# Reading a nanobody interface, swap by swap

The target is an Hpt domain protein from Mesorhizobium: MNDPFAPLRQRFLARCAAQLAELKAARHTVLFKGSNDSLIATAHSLAGAAGTFGFAEISVQASALETLLIEQPDDGAVHAALDGLIEQLEHTLK

The starting binder is a nanobody (VHH): QVQLQESGGGLVQPGGSLRLSCAASGFTVRDSYLSWVRQAPGEGREWVSSITKKSGRTFYAKSVKGRFTIARDNVKNTLYLLMDSLKSDDTAVYYCAKRFPTRSINSDSWGQGTQVTVSS

A model of the two together, with the target as the first chain:
């Protein structure tokens, strides 16, 4: 018997893996010399989708990162929020 | 004219507590992105904590999370850093900073700093 939501959940998890790689790459660049629009969009999308599929901790941390980037924070604050989200994604994808 | 003045530093034993204050003038702490930064002797500046203007969300460096609390008092127009469970590694000059939307460090405003020394 197929779970009718399993294909959607699998696509979400695949997207999480791609977004994890993107977040790790962002941690190693000079993020704040230019626009953060792409990272804001990634955080926003992840927060919504993770909430939909019951990954509350990912949703909360992605939402926190989005808020931080919109309000133009310190590099230290962004790195702390990125590290927390990256750790949660890695835990989830094990 | 934006001005920031830190106070509340001092000598404290390990495990002790302090409350730092940052009195602000020329702007409203409620409507500002504000940070605490510290500098130990011979070291670069280390970001400690921030509070956002929009939602008042707080962020902490890993080394202080769970021990320090950033807060603001809009009536007194003052930013606070409540420090508990202090360790020798927390010894530093602590500054509060107002961040501007640009990424130029010259556009940020800083106080003169307050010394925190954690020693047995």
């Amino acid at each position: 018997m197929n779970d009718p939501f399993a294909p959607l959940r699998q696509r979400f998890l695949a997207r999480c893996a791609a977004q994890l790689a993107e977040l790790k790459a962002a941690r190693h660049t000079v993020l704040f010399k230019g626009s953060n629009d792409s990272l804001i969009a990634t955080a926003h999308s992840l927060a919504g989708a993770a909430g939909t599929f019951g990954f509350a901790e990912i949703s909360v941390q992605a939402s926190a990162l989005e808020t931080l980037l919109i309000e133009q924070p310190d590099d230290g604050a962004v790195h702390a929020a990125l590290d927390g989200l990256i750790e949660q994604l890695e835990h989830t994808l094990k | 004219q934006v001005q920031l003045q830190e106070s509340g530093g001092g000598l404290v034993q390990p495990g002790g507590s302090l409350r730092l204050s940052c009195a602000a003038s020329g702007f409203t702490v409620r409507d500002s992105y504000l940070s605490w930064v510290r500098q130990a002797p011979g070291e670069g500046r280390e970001w400690v904590s921030s509070i956002t203007k929009k939602s008042g969300r707080t962020f902490y460096a890993k080394s202080v999370k769970g021990r320090f609390t950033i807060a603001r008092d809009n009536v007194k127009n003052t930013l606070y850093l409540l420090m508990d469970s202090l360790k020798s590694d927390d010894t530093a000059v602590y500054y509060c900073a107002k961040r501007f939307p640009t990424r130029s460090i010259n556009s940020d405003s800083w106080g003169q700093g307050t010394q925190v020394t954690v020693s047995s």

Residues are numbered sequentially along each chain, not by an antibody scheme. Nothing here is measured: all structures and outcomes are computed predictions.

The site on the target runs from a helix bearing Ala64, Thr67, Leu68 and Glu71, through a loop of Gln72, Pro73 and Asp74, into a helix bearing Gly76, Ala77, Ala80 and Ala81. The nanobody meets it with its three binding loops (CDR1, CDR2 and CDR3) and framework residue Trp47. Each variant alters the current lead, meaning the best nanobody so far.

## 1. S50I

Ser50, in CDR2, hydrogen-bonds to the target's Asp74. Introduce S50I and what you get is a predicted decline in binding, so the starting design stays the lead.

The variant cannot be placed reliably on the target. Isoleucine has no hydroxyl, and probably leaves the aspartate facing a bulky, greasy group in place of a bonding partner.

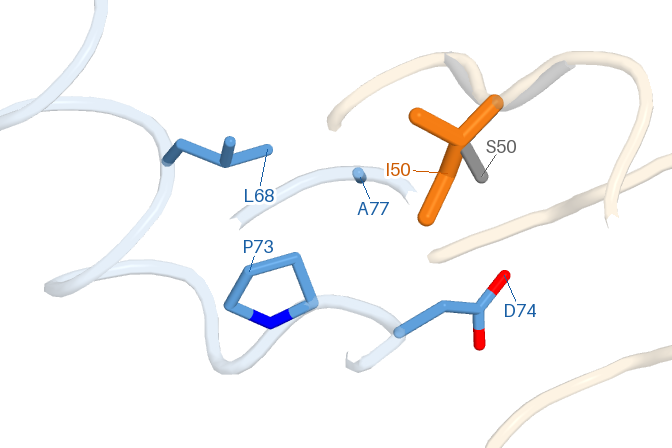
S50I laid onto the earlier pose, with the old side chain gray, the new one orange, and target residues Leu68, Pro73, Asp74 and Ala77 blue. Each close-up shows one of several predicted models, with close polar atoms joined by dashes; the discussion ignores those that don't recur across predictions.

## 2. T52H/R103L

Thr52 in CDR2 rests against the target's Glu71. Arg103 in CDR3 lies along target residues Phe32, Lys33 and Gly34, hydrogen-bonding to the backbone there. The verdict on T52H/R103L: probably a worse binder, and neither swap is kept.

No dependable binding geometry emerges. Histidine may crowd its neighbors, and leucine cannot make arginine's hydrogen bonds, but the two effects cannot be separated.

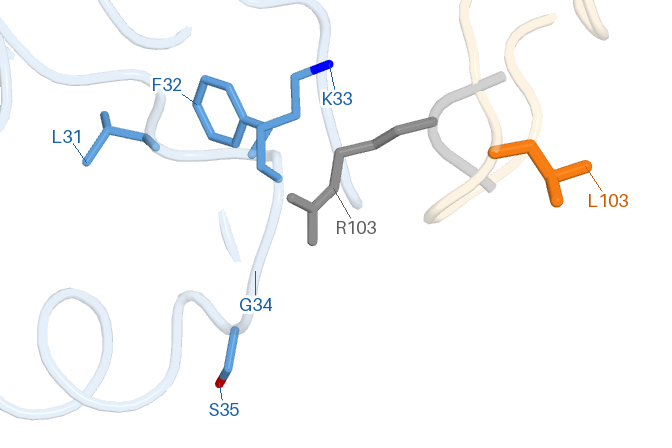
R103L laid onto the earlier pose, beside target residues Phe32, Lys33 and Gly34.

## 3. F59L

Phe59 in CDR2 sits against Ala64 and Leu68 of the target. Introduced into this binder, F59L is a predicted setback for binding, and is dropped.

Where the leucine ends up is uncertain. Since it is also hydrophobic, the result suggests that this helix face needs the reach or flat shape of the ring.

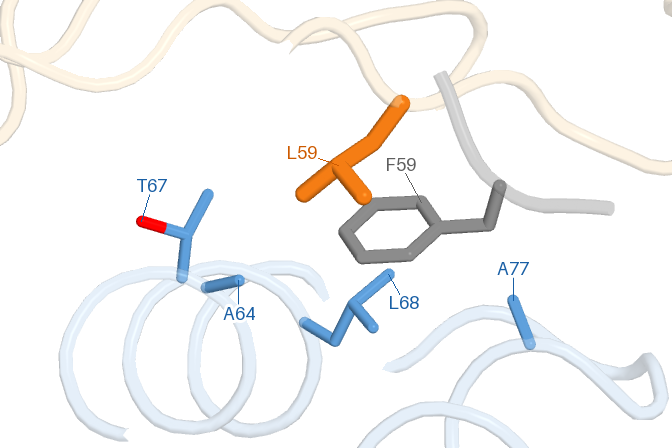
F59L near target residues Ala64, Thr67, Leu68 and Ala77.

## 4. Y33F/F59I

Tyr33 in CDR1 touches the target's Leu68 and Pro73 and hydrogen-bonds to the Asp74 backbone, while the binder's Phe59 covers Ala64 and Leu68. The Y33F/F59I variant is predicted to bind less avidly than the current lead, which stays.

The modelled complex is too doubtful to read for contacts. Losing the hydroxyl at position 33, the ring at 59, or both could be responsible.

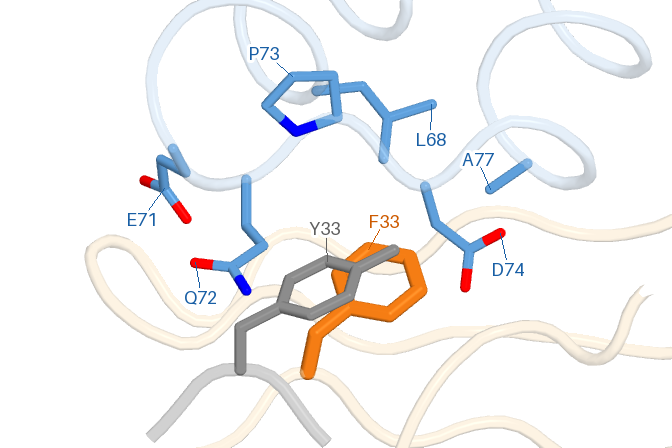
Y33F among target residues Leu68, Glu71, Pro73 and Asp74.

## 5. I105G

Ile105 in CDR3 has no consistent contact with the target. With I105G, the prediction is that the binder may well hold on more avidly, and this becomes the current lead.

Gly105 only grazes the target's Lys33, but hydrogen bonds appear elsewhere: from binder Tyr33 to target Asp74, and from binder Arg99 to the target's Pro73 backbone. Glycine's flexibility may let the loop settle so that other residues engage better.

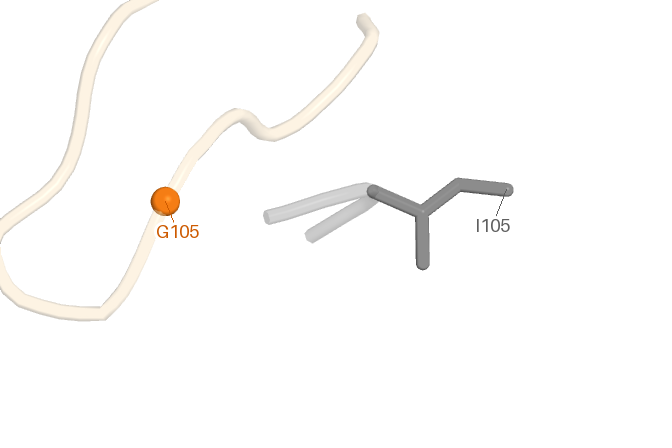
I105G, with the old binder laid onto the new pose and no target residue close enough to draw.

## 6. P101R/N106Y

In CDR3, Pro101 brushes the target's Gln72, and Asn106 brushes both Lys33 and Gln72. Introduce P101R/N106Y and what you get is no real shift in predicted binding, so the lead is unchanged.

Both new side chains just reach Gln72. These positions seem peripheral enough to accept large residues without benefiting from them.

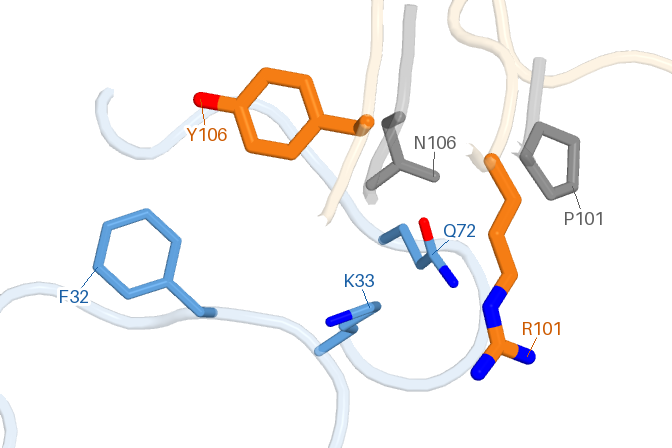
P101R and N106Y with target residues Phe32, Lys33 and Gln72.

## 7. N106Y

Here Asn106, with its faint contacts to the target's Lys33 and Gln72, changes alone. The call on N106Y: probably a neutral change, and the lead keeps its asparagine.

The tyrosine merely skims Gln72, presumably burying too little surface to matter.

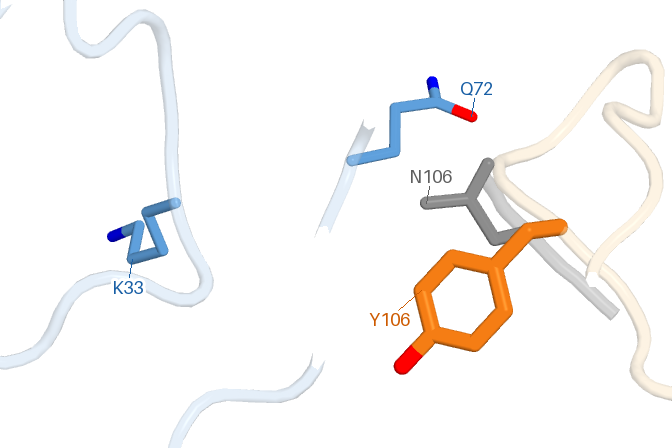
N106Y beside target residues Lys33 and Gln72.

## 8. Y33L

Tyr33 now lies against the target's Leu68, Glu71 and Pro73, and hydrogen-bonds to both the backbone and side chain of Asp74. Introduced into this binder, Y33L is a large setback for predicted binding, and is discarded.

No trustworthy placement is found. Leucine offers neither a broad ring nor a hydroxyl, so it probably sacrifices packing and hydrogen bonding together.

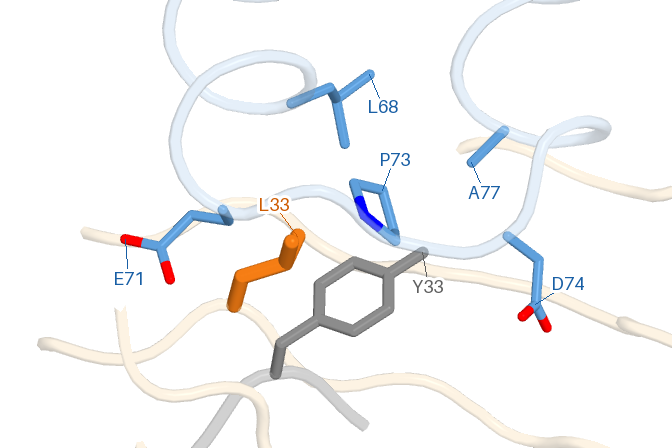
Y33L among target residues Leu68, Glu71, Pro73 and Asp74.

## 9. R57Q

Arg57 in CDR2 hydrogen-bonds to the target's Ser63 and stretches over Ser63, Ala64 and Thr67. The R57Q variant is expected to bind about as well as the current lead, and is not adopted.

Gln57 keeps the Ala64 and Thr67 contacts but loses Ser63. Neither that hydrogen bond nor the positive charge appears to bring much net benefit.

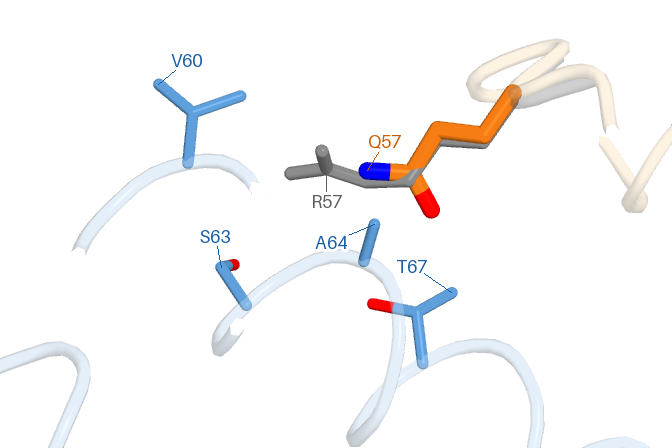
R57Q facing target residues Val60, Ser63, Ala64 and Thr67.

## 10. R57I/N106Y

This variant replaces Arg57, on the target's Ser63, Ala64 and Thr67, along with Asn106, at the edge of Lys33 and Gln72. With R57I/N106Y, the binder is predicted to grip far more avidly. Both swaps enter the current lead.

Ile57 sits on Ala64 and Thr67, while Tyr106 hardly reaches Gln72. Because N106Y alone is neutral, R57I is the likelier cause, though cooperation is possible. Glutamine touches the same two residues without a gain, suggesting that their methyl groups favor a compact hydrophobic partner.

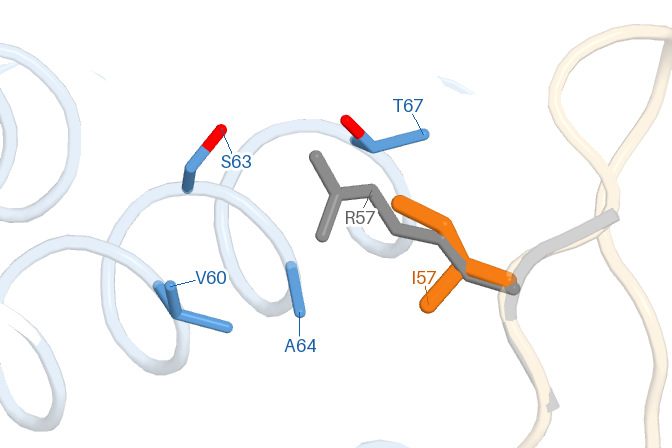
R57I facing target residues Val60, Ser63, Ala64 and Thr67.

## 11. S50D/G105N

Ser50 hydrogen-bonds to the target's Asp74, and Gly105 now has no lasting target contact. Introduce S50D/G105N and what you get is a steep decline in predicted binding. The lead stands.

The binder's position becomes uncertain. Repulsion between the new aspartate and Asp74 is a plausible cause, although losing glycine's flexibility may contribute.

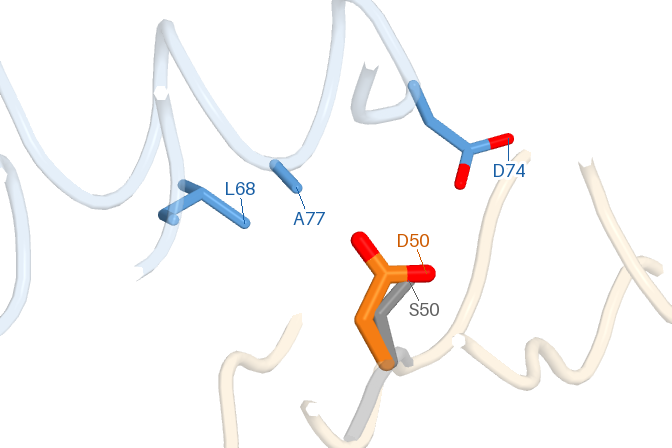
S50D laid onto the earlier pose, near target residues Leu68, Asp74 and Ala77.

## 12. Y33R/F59T

Tyr33 spans the target's Leu68, Glu71, Pro73 and Asp74, while Phe59 covers its Ala64, Leu68 and Ala81. The verdict on Y33R/F59T: a much worse binder by prediction, and it is set aside.

No reliable contacts can be assigned. Both rings around Leu68 disappear at once, and polar replacements probably cover that hydrophobic patch poorly.

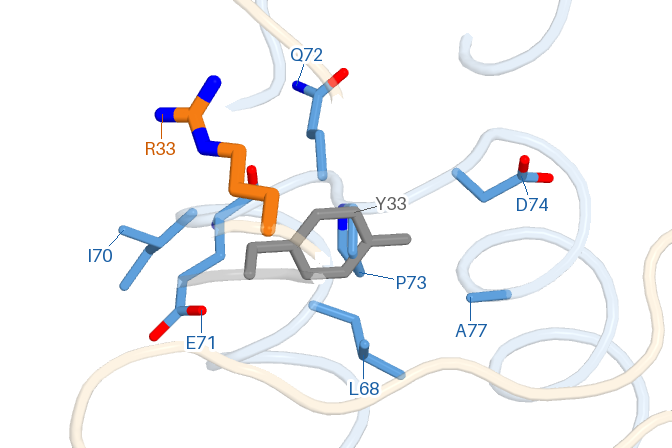
Y33R among target residues Leu68, Glu71, Pro73 and Asp74.

## 13. Y33K/R99N

Tyr33 hydrogen-bonds to the target's Asp74. Arg99 in CDR3 forms a salt bridge with the same aspartate and bonds to the Pro73 backbone. Introduced into this binder, Y33K/R99N is a major predicted setback, and goes no further.

The model finds no convincing arrangement. Asparagine cannot form the salt bridge, and a lysine at 33 apparently cannot make up for the missing tyrosine and arginine. Each swap's share is unknown.

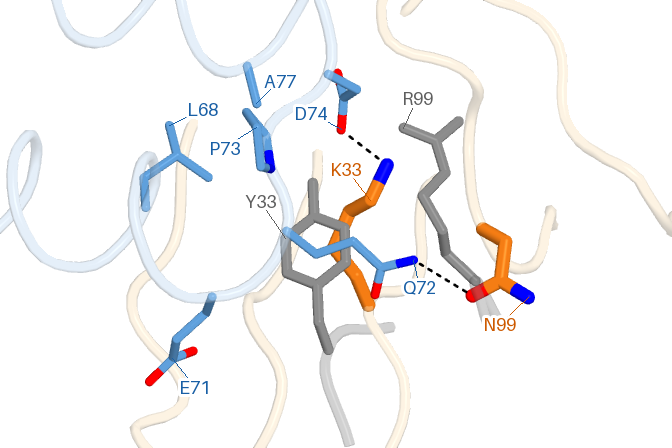
Y33K and R99N around target residues Glu71, Gln72, Pro73 and Asp74.

## 14. T52S

Thr52 now nestles against the target's Thr67, Leu68 and Glu71. The T52S variant is expected to bind less avidly than the current lead, so threonine stays.

Ser52 loses Leu68 and only grazes the other two. Serine is threonine minus a methyl group, and that methyl likely fills a small gap against the helix.

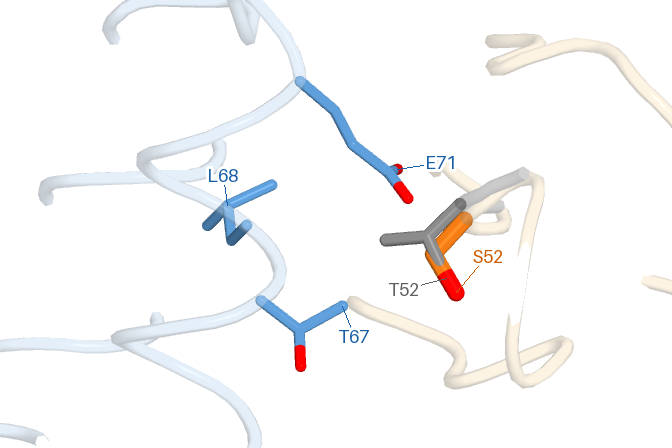
T52S against target residues Thr67, Leu68 and Glu71.

## 15. S55N

Ser55 in CDR2 makes glancing contact with the target's Thr67. With S55N, the modelled binder may well bind more avidly, and it becomes the current lead.

Asn55 has no persistent target contact, and the binder's Lys53 stops packing against the target's Glu71. The contacts do not explain this gain.

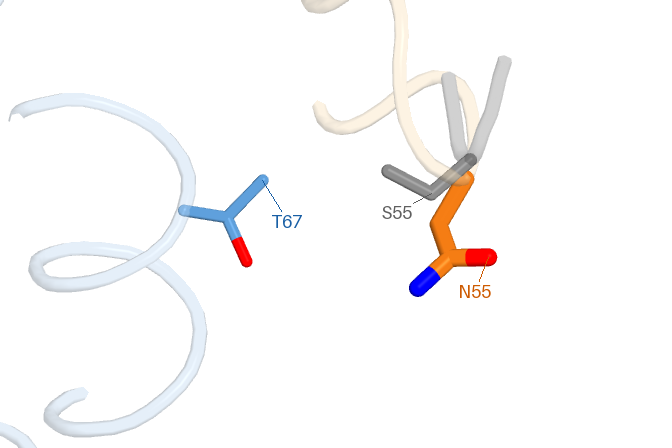
S55N near target residue Thr67.

## 16. Y33H

Tyr33 combines its hydrogen bonds to the target's Asp74 with packing across Leu68, Glu71, Pro73 and Asp74. Introduce Y33H and what you get is a sharp fall in predicted binding, so tyrosine remains.

His33 hydrogen-bonds to Glu71 and Asp74 but loses the packing and the backbone bond. The binder's Lys54 also comes off the target's Thr67. Polar contacts alone seem unable to replace the larger ring's fit.

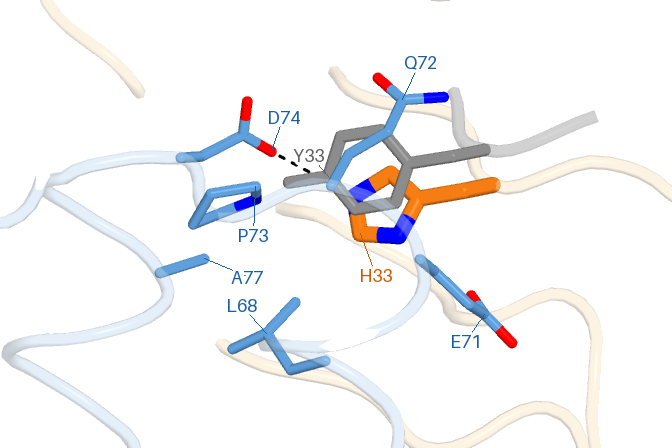
Y33H among target residues Leu68, Glu71, Pro73 and Asp74.

## 17. R30G/K54R

Arg30 in CDR1 makes no regular target contact. Lys54 in CDR2 leans on the target's Thr67 and bonds to Glu71 through its own backbone. The call on R30G/K54R: probably a neutral change, and it is not carried forward.

Gly30 stays out of contact, and Arg54 keeps the backbone bond while losing the Thr67 packing. The main chain is probably what matters at position 54.

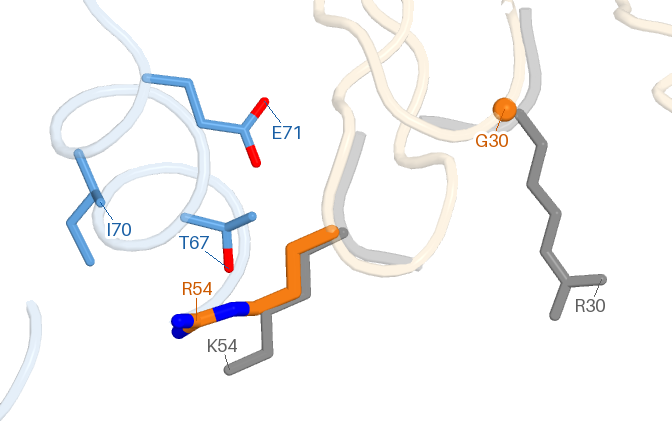
K54R and R30G, with target residues Thr67, Ile70 and Glu71.

## 18. K53E

Lys53 also uses its backbone to hydrogen-bond to the target's Glu71. Introduced into this binder, K53E is neutral for predicted binding, and the lead keeps lysine.

Glu53 preserves the bond, although it brings a negative charge close to Glu71. Tolerating a charge reversal suggests that the side chain contributes little, perhaps because water screens it.

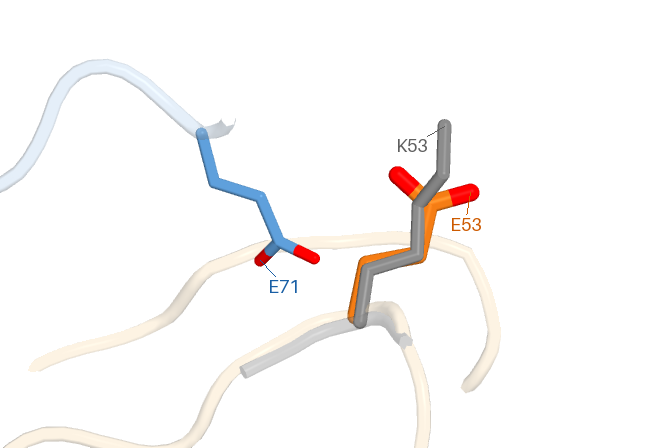
K53E beside target residue Glu71.

## 19. S50Q/Y106L

Ser50 bonds to the target's Asp74, and Tyr106 lightly touches its Gln72. The S50Q/Y106L variant is expected to bind far less avidly than the current lead, and is dropped.

Gln50 meets the target's Pro73 and Ala77 and bonds to the Asp74 backbone. Binder residues Leu106 and Tyr33 now press on Gln72, and Arg99 on Asp74. However, Tyr33 loses its Pro73 contact and both hydrogen bonds to Asp74. The longer glutamine may displace the tyrosine, though Y106L is not tested alone.

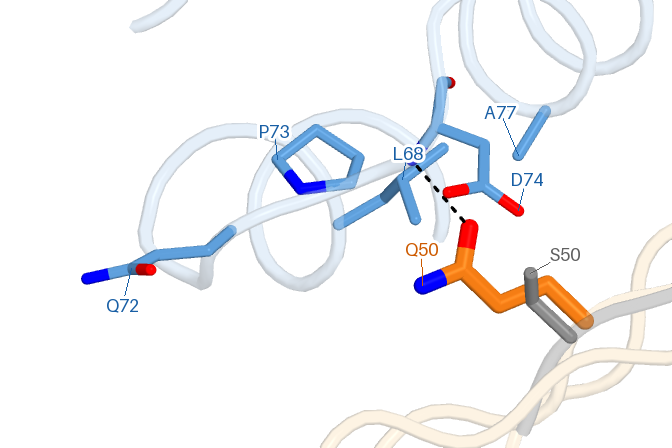
S50Q among target residues Leu68, Gln72, Pro73, Asp74 and Ala77.

## What this target wants

The best design is variant 15, which carries S55N/R57I/I105G/N106Y and is predicted to bind far better than the start, with a confidently modelled interface.

Its sequence is: QVQLQESGGGLVQPGGSLRLSCAASGFTVRDSYLSWVRQAPGEGREWVSSITKKNGITFYAKSVKGRFTIARDNVKNTLYLLMDSLKSDDTAVYYCAKRFPTRSGYSDSWGQGTQVTVSS

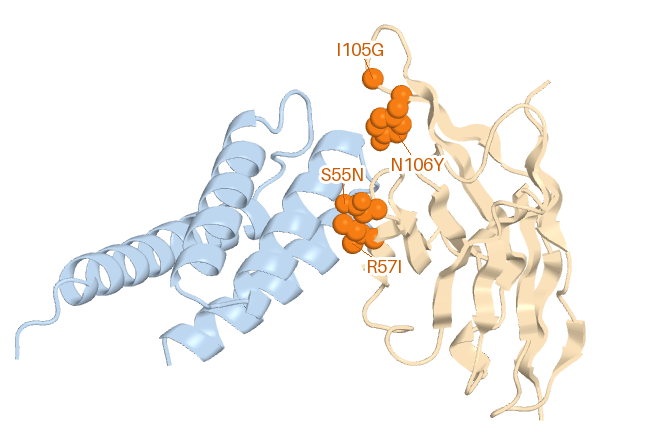
The whole final complex, with the target pale blue, the binder pale orange, and side chains that differ from the start as orange spheres.

The predictions favor a binder that surrounds the target's Asp74 with hydroxyls from Tyr33, Ser35 and Ser50 and a positive charge from Arg99. Position 33 wants tyrosine, which supplies both packing and hydrogen bonds, and position 50 appears to want a small hydrogen-bond donor. Every variant altering either fares worse.

Along the helices, they favor close nonpolar packing from the binder: an aromatic ring at 59, threonine's methyl at 52 and, most likely, a branched hydrophobic residue at 57. Trp47 covers the target's Gly76, Ala77 and Ala80, though, like the binder's Ser35, it is never varied.

Binder positions 53 and 54 hold the target's Glu71 through their backbones and tolerate the swaps tried, as do the peripheral positions 30 and 101. Gly105 and Asn55 are favored despite having little or no direct contact. The changes to avoid, on these predictions, are bulk or negative charge at 50, a smaller side chain at 52, and the loss of Tyr33 or Phe59.